# Designing an antibody against a Ralstonia LuxR-type protein

An arginine sits between a valine and a glycine in a short loop joining two helices, offering a positive charge, a long stem and a stretch of backbone. It belongs to our target, an HTH luxR-type domain-containing protein from Ralstonia, of which this sequence may be just one domain.

Target: MLAERSPLAQLQERLAPHESRVLHLLLTEAAEKQIAEQLGLAISTTHSYITNVYRKFGVRGRAGLMSLWLKEMQNR

Starting antibody Fv: VH: QVQLQETGGGLVQPGGSMKISCVTSGFTFSDYWMSWVRQSPGKGLEWVAEINTQLSYGTTYYAPSVKGRFTVSRDDSQNMVYLQMNNLRAEDTGIYYCAQIDSGIWAMDYWGQGTTVTVSS VL: DIVLTQTPLTLPVSPGQRATISCRASQSLDDGDYNYFNWYQQKPGQPPKLLVHAITNLASGVPARFSGSGSGTDFTLTIHPVEPEDFATYYCQQMSDFTVTFGGGTKLEIK

That arginine is Arg60. Antibody residues always carry their chain label, VH or VL, and unlabelled residues are the target's. Numbering runs sequentially along each chain. Every structure and binding outcome here is a computed prediction, with nothing measured at the bench.

A script picks the swaps, and each mutant is built on and compared with the reference, the best design so far. The first reference is the starting Fv, which has no reliably predicted position on the target.

1. Q: How would you characterise the effect of VH Gly104→Glu? A: Predicted binding is essentially unchanged. The glutamate lies against the target's Arg55 and forms a salt bridge with it, but this charge pair brings no clear gain. The starting design remains the reference.

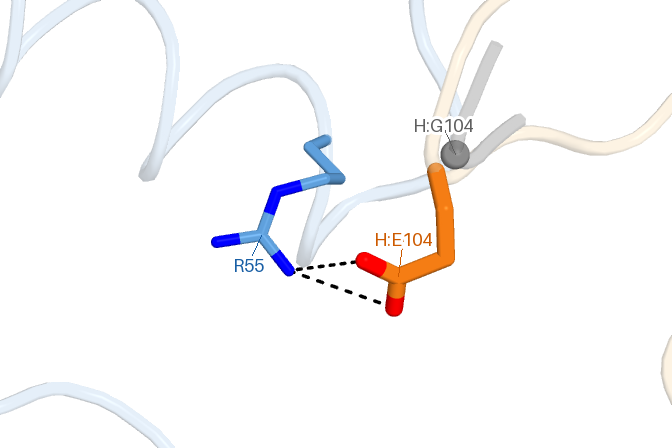
VH Gly104→Glu beside Arg55, with the old residue in gray, the new side chain in orange and the target in blue. These views use one predicted model apiece and draw its polar contacts as dashes; the description keeps to bonds found in a majority of the models.

2. Q: Would you expect VH Ser56→Asp to loosen the antibody's hold? A: Yes, the predicted hold loosens, and the swap is dropped. It adds a negative charge to CDR-H2, but neither version can be placed with confidence, so no contact explains the loss.

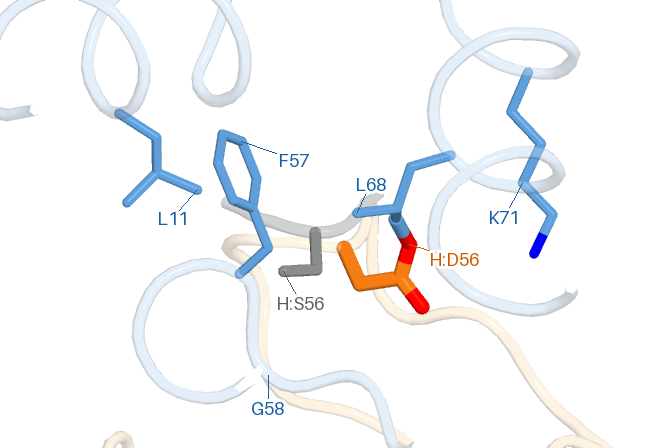
VH Ser56→Asp with the target's Leu11, Phe57, Gly58, Leu68 and Lys71.

3. Q: What are VH Tyr57→Leu and VL Thr99→Tyr likely to do to binding? A: Likely nothing, according to the prediction. CDR-H2 loses an aromatic ring and CDR-L3 gains one, yet the docking remains uncertain. Neither swap is kept.

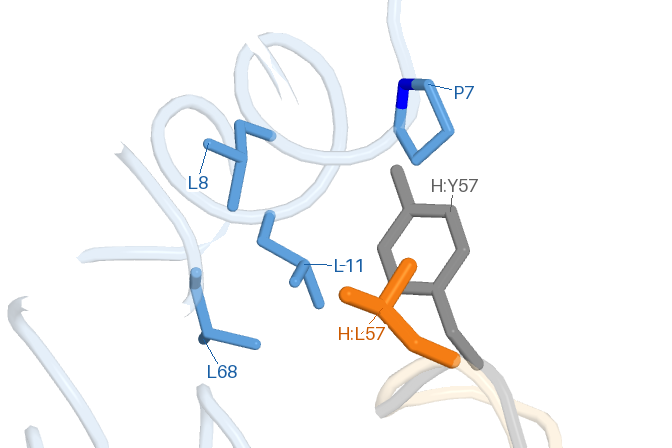
VH Tyr57→Leu near Pro7, Leu8, Leu11 and Leu68, with the old binder overlaid on the new pose.

4. Q: How does binding fare with VH Asn52→Leu? A: Predicted binding is impaired, so the asparagine stays. Leucine is similar in size but lacks the amide's ability to hydrogen-bond. That may matter in CDR-H2, though there is no trustworthy pose to confirm it.

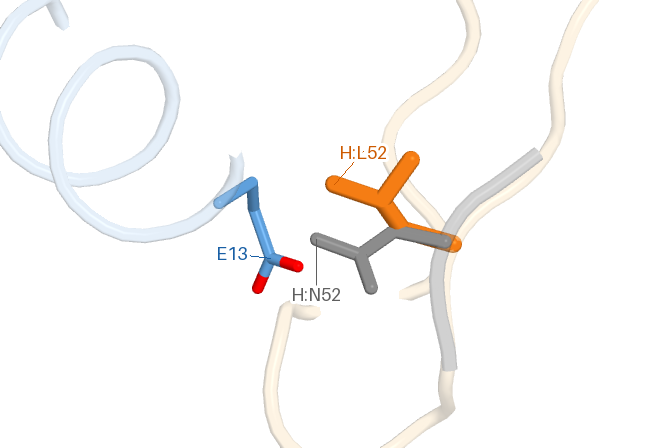
VH Asn52→Leu near the target's Glu13, with the old binder overlaid on the new pose.

5. Q: Would you expect VL Ser96→Thr to weaken the grip? A: No, the modelled grip is about the same. This CDR-L3 threonine makes a backbone hydrogen bond to Arg60, but its extra methyl group offers no evident advantage. The reference keeps its serine.

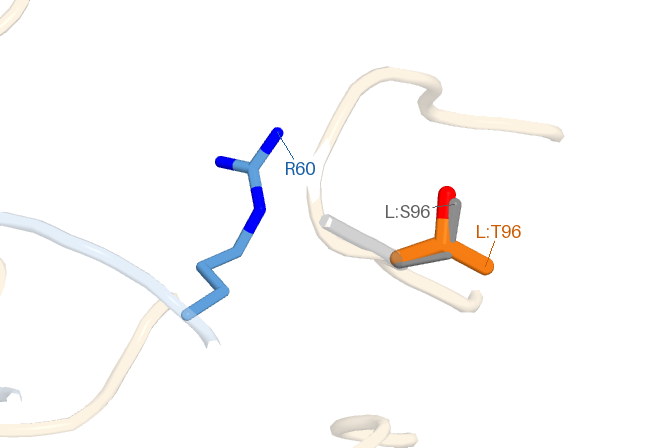
VL Ser96→Thr beside the target's Arg60.

6. Q: What's VH Trp33→Leu likely to do to binding? A: Likely enhance it, and by a large predicted margin. Where the tryptophan version has no settled placement, this CDR-H1 leucine rests on Gly58 in the target's loop. Glycine has no side chain, so a compact nonpolar partner may allow a close approach that the bulky indole obstructs. This mutant becomes the reference.

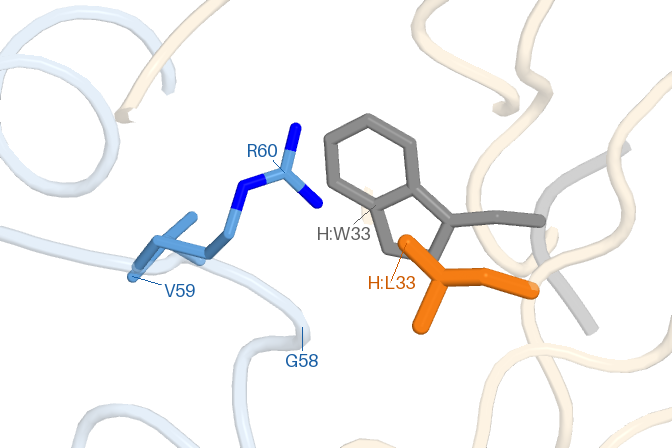
VH Trp33→Leu with the target's Gly58, Val59 and Arg60.

7. Q: How would you characterise VL Tyr34→Gly together with VL Asp97→Glu? A: Predicted binding improves, and both swaps carry forward. In CDR-L1, VL Tyr34 hydrogen-bonds to Glu32 and His47 and leans on His47, Ile50 and Tyr54. Glycine trades all that for a backbone-to-backbone bond with Arg60, while neighbouring VL Asp33 gains contact with Tyr54 and Gly61. In CDR-L3, VL Asp97 touches Gly61 and bonds to the backbone of Gly61 and Gly64. The longer glutamate extends this bonding to Arg62 and Ala63 and adds a backbone bond to Arg60. A helix begins here, and its free NH groups plausibly suit a carboxylate, though neither swap can take sole credit.

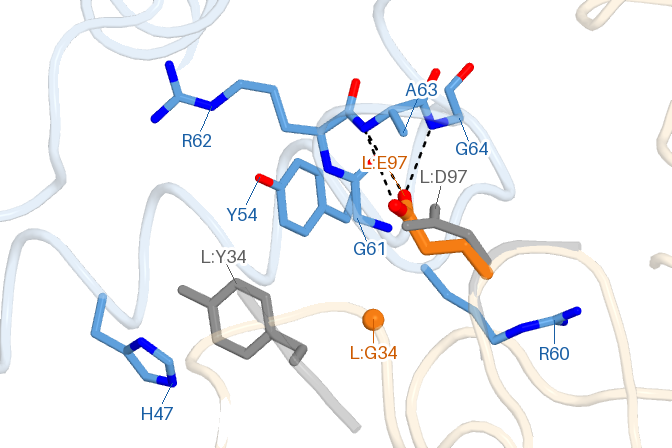
VL Tyr34→Gly and VL Asp97→Glu with His47, Tyr54 and the stretch from Arg60 to Gly64.

8. Q: Would you expect VH Tyr57→Leu on its own to loosen the hold? A: No, the predicted hold tightens, giving a new reference. Both CDR-H2 side chains nestle against Pro7, Leu8, Lys71 and Glu72. A hydrogen bond to Glu72 gives way to a backbone bond to Lys71, and VH Thr59 eases off that lysine. Leucine may simply seat better against these helices. The same swap shows no benefit in mutant 3, where both the background and the accompanying swap could mask it.

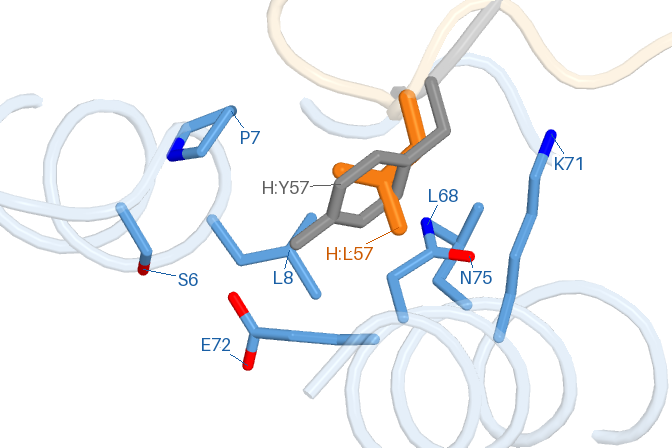
VH Tyr57→Leu among target residues including Pro7, Leu8, Lys71 and Glu72.

9. Q: What are VL Gly32→Ile and VL Asn35→Ser likely to do? A: Likely nothing, as computed binding hardly moves. Neither CDR-L1 position keeps steady contact with the target before or after. VL Asp33 loses its hydrogen bond to Tyr54 and its packing on Tyr54 and Gly61, which suggests those contacts are dispensable. The reference stands.

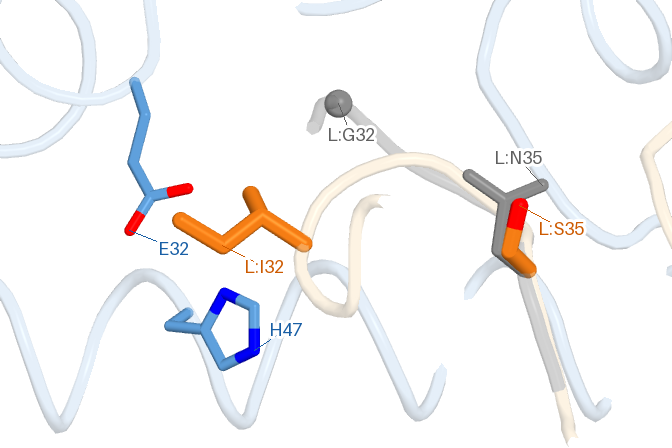
VL Gly32→Ile and VL Asn35→Ser with the target's Glu32 and His47, the old binder overlaid on the new pose.

10. Q: What is the binding outcome of VH Ser103→Tyr? A: Impaired binding is predicted, so the serine stays. From CDR-H3, it touches Arg55 and hydrogen-bonds to that residue's backbone. Tyrosine keeps only the packing, and VL Glu97 loses its bonds to Arg60 and Gly61. The large ring may push the antibody out of register.

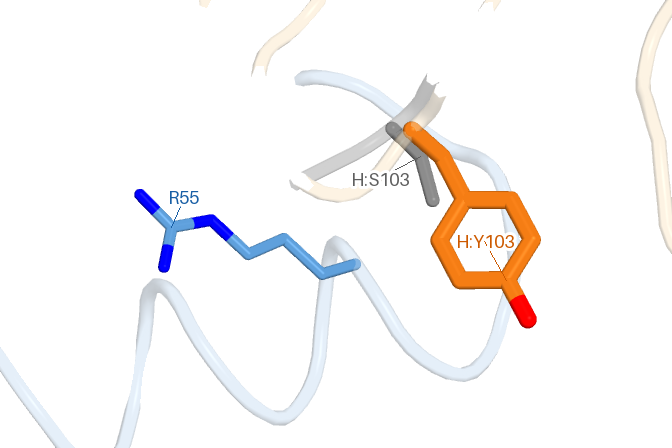
VH Ser103→Tyr beside the target's Arg55.

11. Q: Would you expect VH Ser103→Glu to slacken the grip? A: Yes, the modelled grip slackens, and the swap is set aside. Glutamate lies against Arg55 without the serine's hydrogen bond, and no salt bridge forms despite the opposite charges. Like tyrosine, it may be too long for this spot.

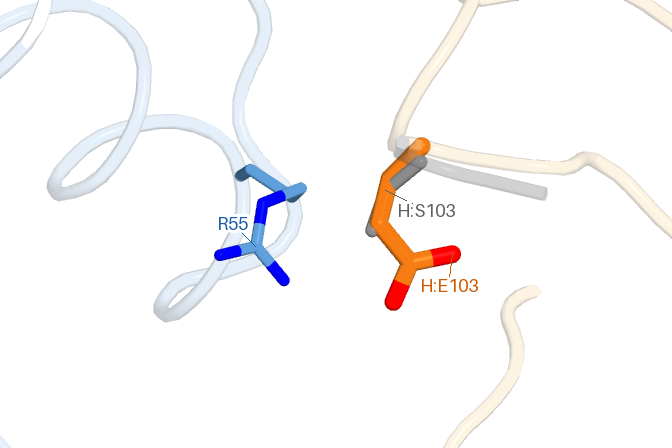
VH Ser103→Glu beside the target's Arg55.

12. Q: What's VH Leu55→Ser likely to do to binding? A: Likely diminish it, with a steep predicted drop. The CDR-H2 leucine fits against Pro7, Gln10 and Leu11, whereas serine only grazes Pro7, Leu8, Leu11 and Arg14. VL Glu97 also loses its bond to the Arg62 backbone. A small polar group probably cannot cover this largely greasy patch, and leucine is retained.

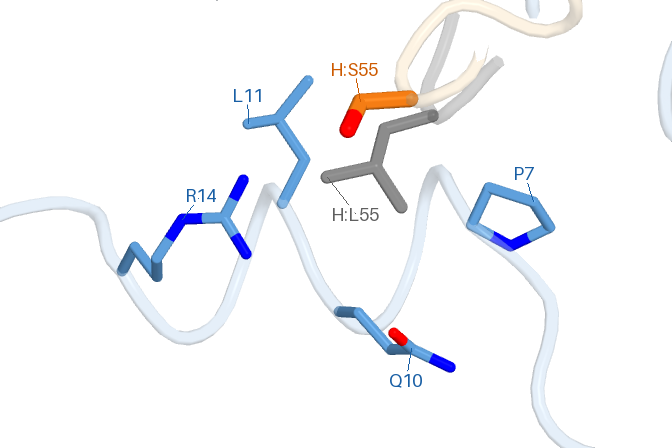
VH Leu55→Ser with the target's Pro7, Gln10, Leu11 and Arg14.

13. Q: How would you characterise VH Thr59→Phe paired with VH Trp106→Glu? A: Predicted binding is severely impaired, and both are discarded. In the reference, the CDR-H2 threonine merely brushes Leu68 and Lys71, while the CDR-H3 tryptophan spreads over Gly58, Val59 and Arg60. The mutant no longer docks convincingly. The tryptophan has more contact to lose, but this pair alone cannot assign blame.

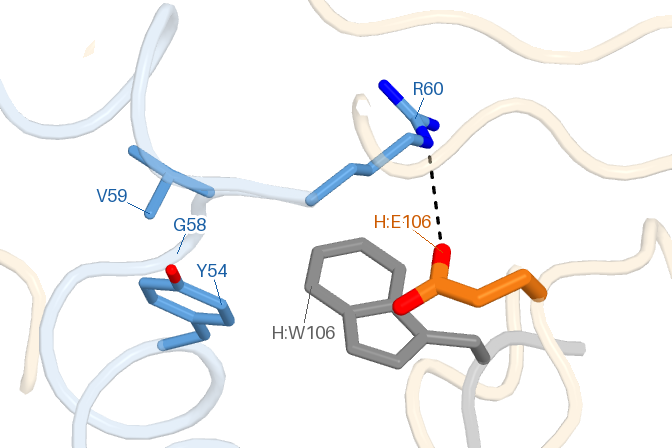
VH Trp106→Glu with the target's Tyr54, Gly58, Val59 and Arg60.

14. Q: Would you expect VH Leu33→Gln with VL Met95→Tyr to loosen the hold? A: Yes, the predicted hold loosens greatly, and neither is kept. Glutamine scarcely reaches Gly58, where leucine packs, while the CDR-L3 tyrosine lies against Arg60 as methionine does. Added polarity at the first site, added bulk at the second, or both could be responsible.

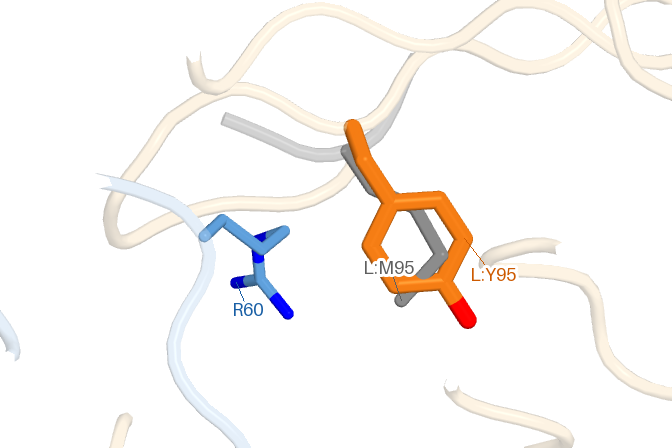
VL Met95→Tyr beside the target's Arg60.

15. Q: What's VL Glu97→Tyr likely to do to binding? A: It is predicted to diminish it. Glutamate's hydrogen bonds from Arg60 through Gly64 disappear, leaving tyrosine in glancing contact with Arg60. A neutral ring presumably cannot cap the helix as a carboxylate does. Glutamate stays.

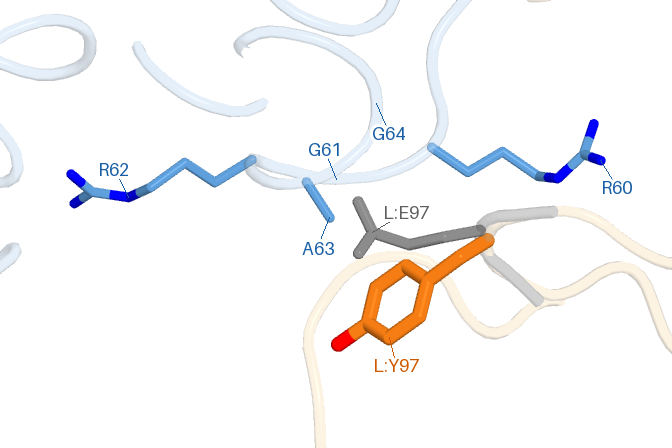
VL Glu97→Tyr with the target's Arg60, Gly61, Arg62, Ala63 and Gly64.

16. Q: How does binding fare with VH Asp31→Ser and VH Leu55→Ile? A: Computed binding is much impaired, so the reference stands. In CDR-H1, serine gives up the aspartate's faint contact with Arg14. Isoleucine still meets Pro7 and Leu11 but no longer Gln10. Its branching may fit the helix poorly, or the lost negative charge may matter; the two effects are not separated.

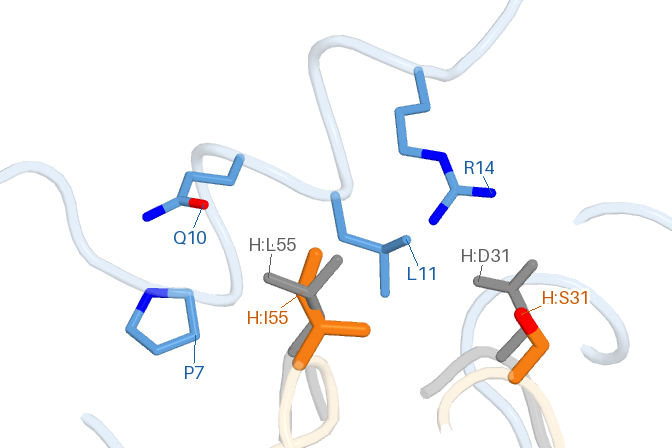
VH Asp31→Ser and VH Leu55→Ile with Pro7, Gln10, Leu11 and Arg14.

17. Q: Would you expect VH Ser103→Thr to weaken the hold? A: No, the predicted hold is about the same, and serine remains. Threonine touches Arg55 but lacks the bond to its backbone, just like tyrosine and glutamate. Since only those larger residues do worse, small size seems to matter more than the hydrogen bond.

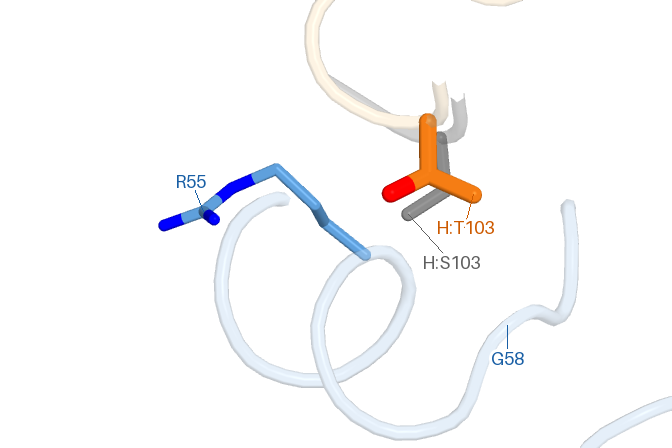
VH Ser103→Thr with the target's Arg55 and Gly58.

18. Q: What's VH Trp106→Glu alone likely to do? A: Likely diminish binding, and sharply so in the prediction. Without the indole covering Gly58, Val59 and Arg60, the antibody has no dependable pose, and the swap is rejected. It is enough by itself to produce the kind of loss seen in mutant 13. This part of the loop appears to favor a broad packing surface over a countercharge.

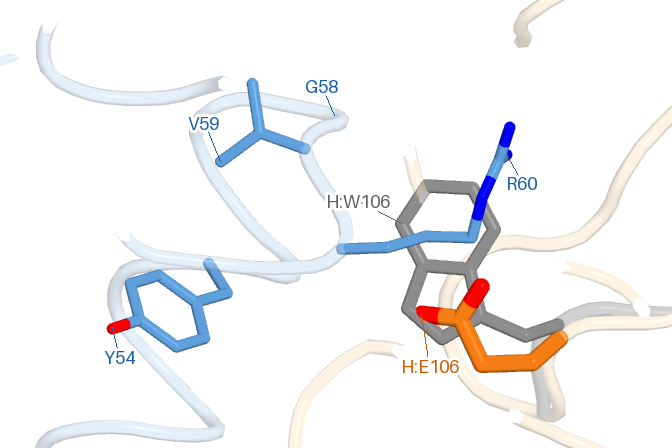
VH Trp106→Glu near Tyr54, Gly58, Val59 and Arg60, with the mutant overlaid on the earlier design's pose.

The best design overall is mutant 8, which carries VH Trp33→Leu, VH Tyr57→Leu, VL Tyr34→Gly and VL Asp97→Glu. Its predicted binding is far better than that of the start, and its interface is modelled with confidence.

Final design: VH: QVQLQETGGGLVQPGGSMKISCVTSGFTFSDYLMSWVRQSPGKGLEWVAEINTQLSLGTTYYAPSVKGRFTVSRDDSQNMVYLQMNNLRAEDTGIYYCAQIDSGIWAMDYWGQGTTVTVSS VL: DIVLTQTPLTLPVSPGQRATISCRASQSLDDGDGNYFNWYQQKPGQPPKLLVHAITNLASGVPARFSGSGSGTDFTLTIHPVEPEDFATYYCQQMSEFTVTFGGGTKLEIK

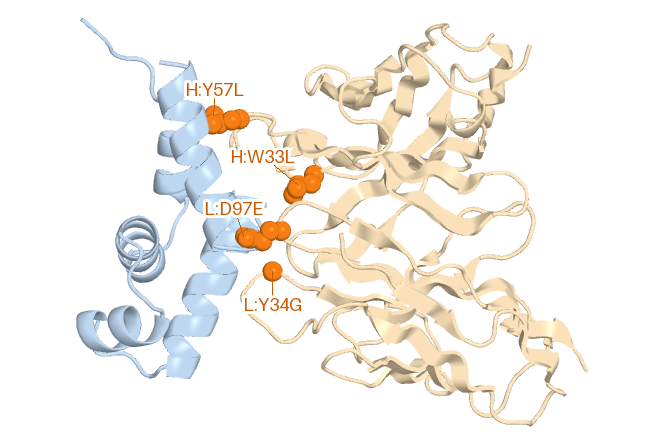
The whole final complex, with the target in pale blue, the antibody in pale orange and the side chains that differ from the start as orange spheres.

So what does this target want? The predictions favor a binder that closely surrounds the loop from Gly58 to Gly61. That means a compact nonpolar residue, VH Leu33, on Gly58 and a broad aromatic one, VH Trp106, across the loop. Arg60 forms a salt bridge with VH Glu50, rests against VL Tyr36 and VL Met95, and shares backbone hydrogen bonds with VL Gly34, VL Ser96 and VL Glu97. That last glutamate also supplies the acidic side chain that appears to suit the start of the next helix.

Around this centre, the predictions favor hydrophobic VH Leu55 against Pro7, Gln10 and Leu11, and VH Leu57 against Pro7, Leu8, Lys71 and Glu72. The small polar VH Asn52 and VH Ser56 bond to the Phe57 backbone, and serine or threonine suits VH position 103 beside Arg55.

They disfavor tryptophan at VH position 33, long or bulky residues at VH position 103, serine in place of VH Leu55, and tyrosine in place of VL Glu97. Nor do they reward adding an acid just because an arginine is near: glutamate makes little difference at VH position 104, does worse at VH position 103 and does far worse at VH position 106.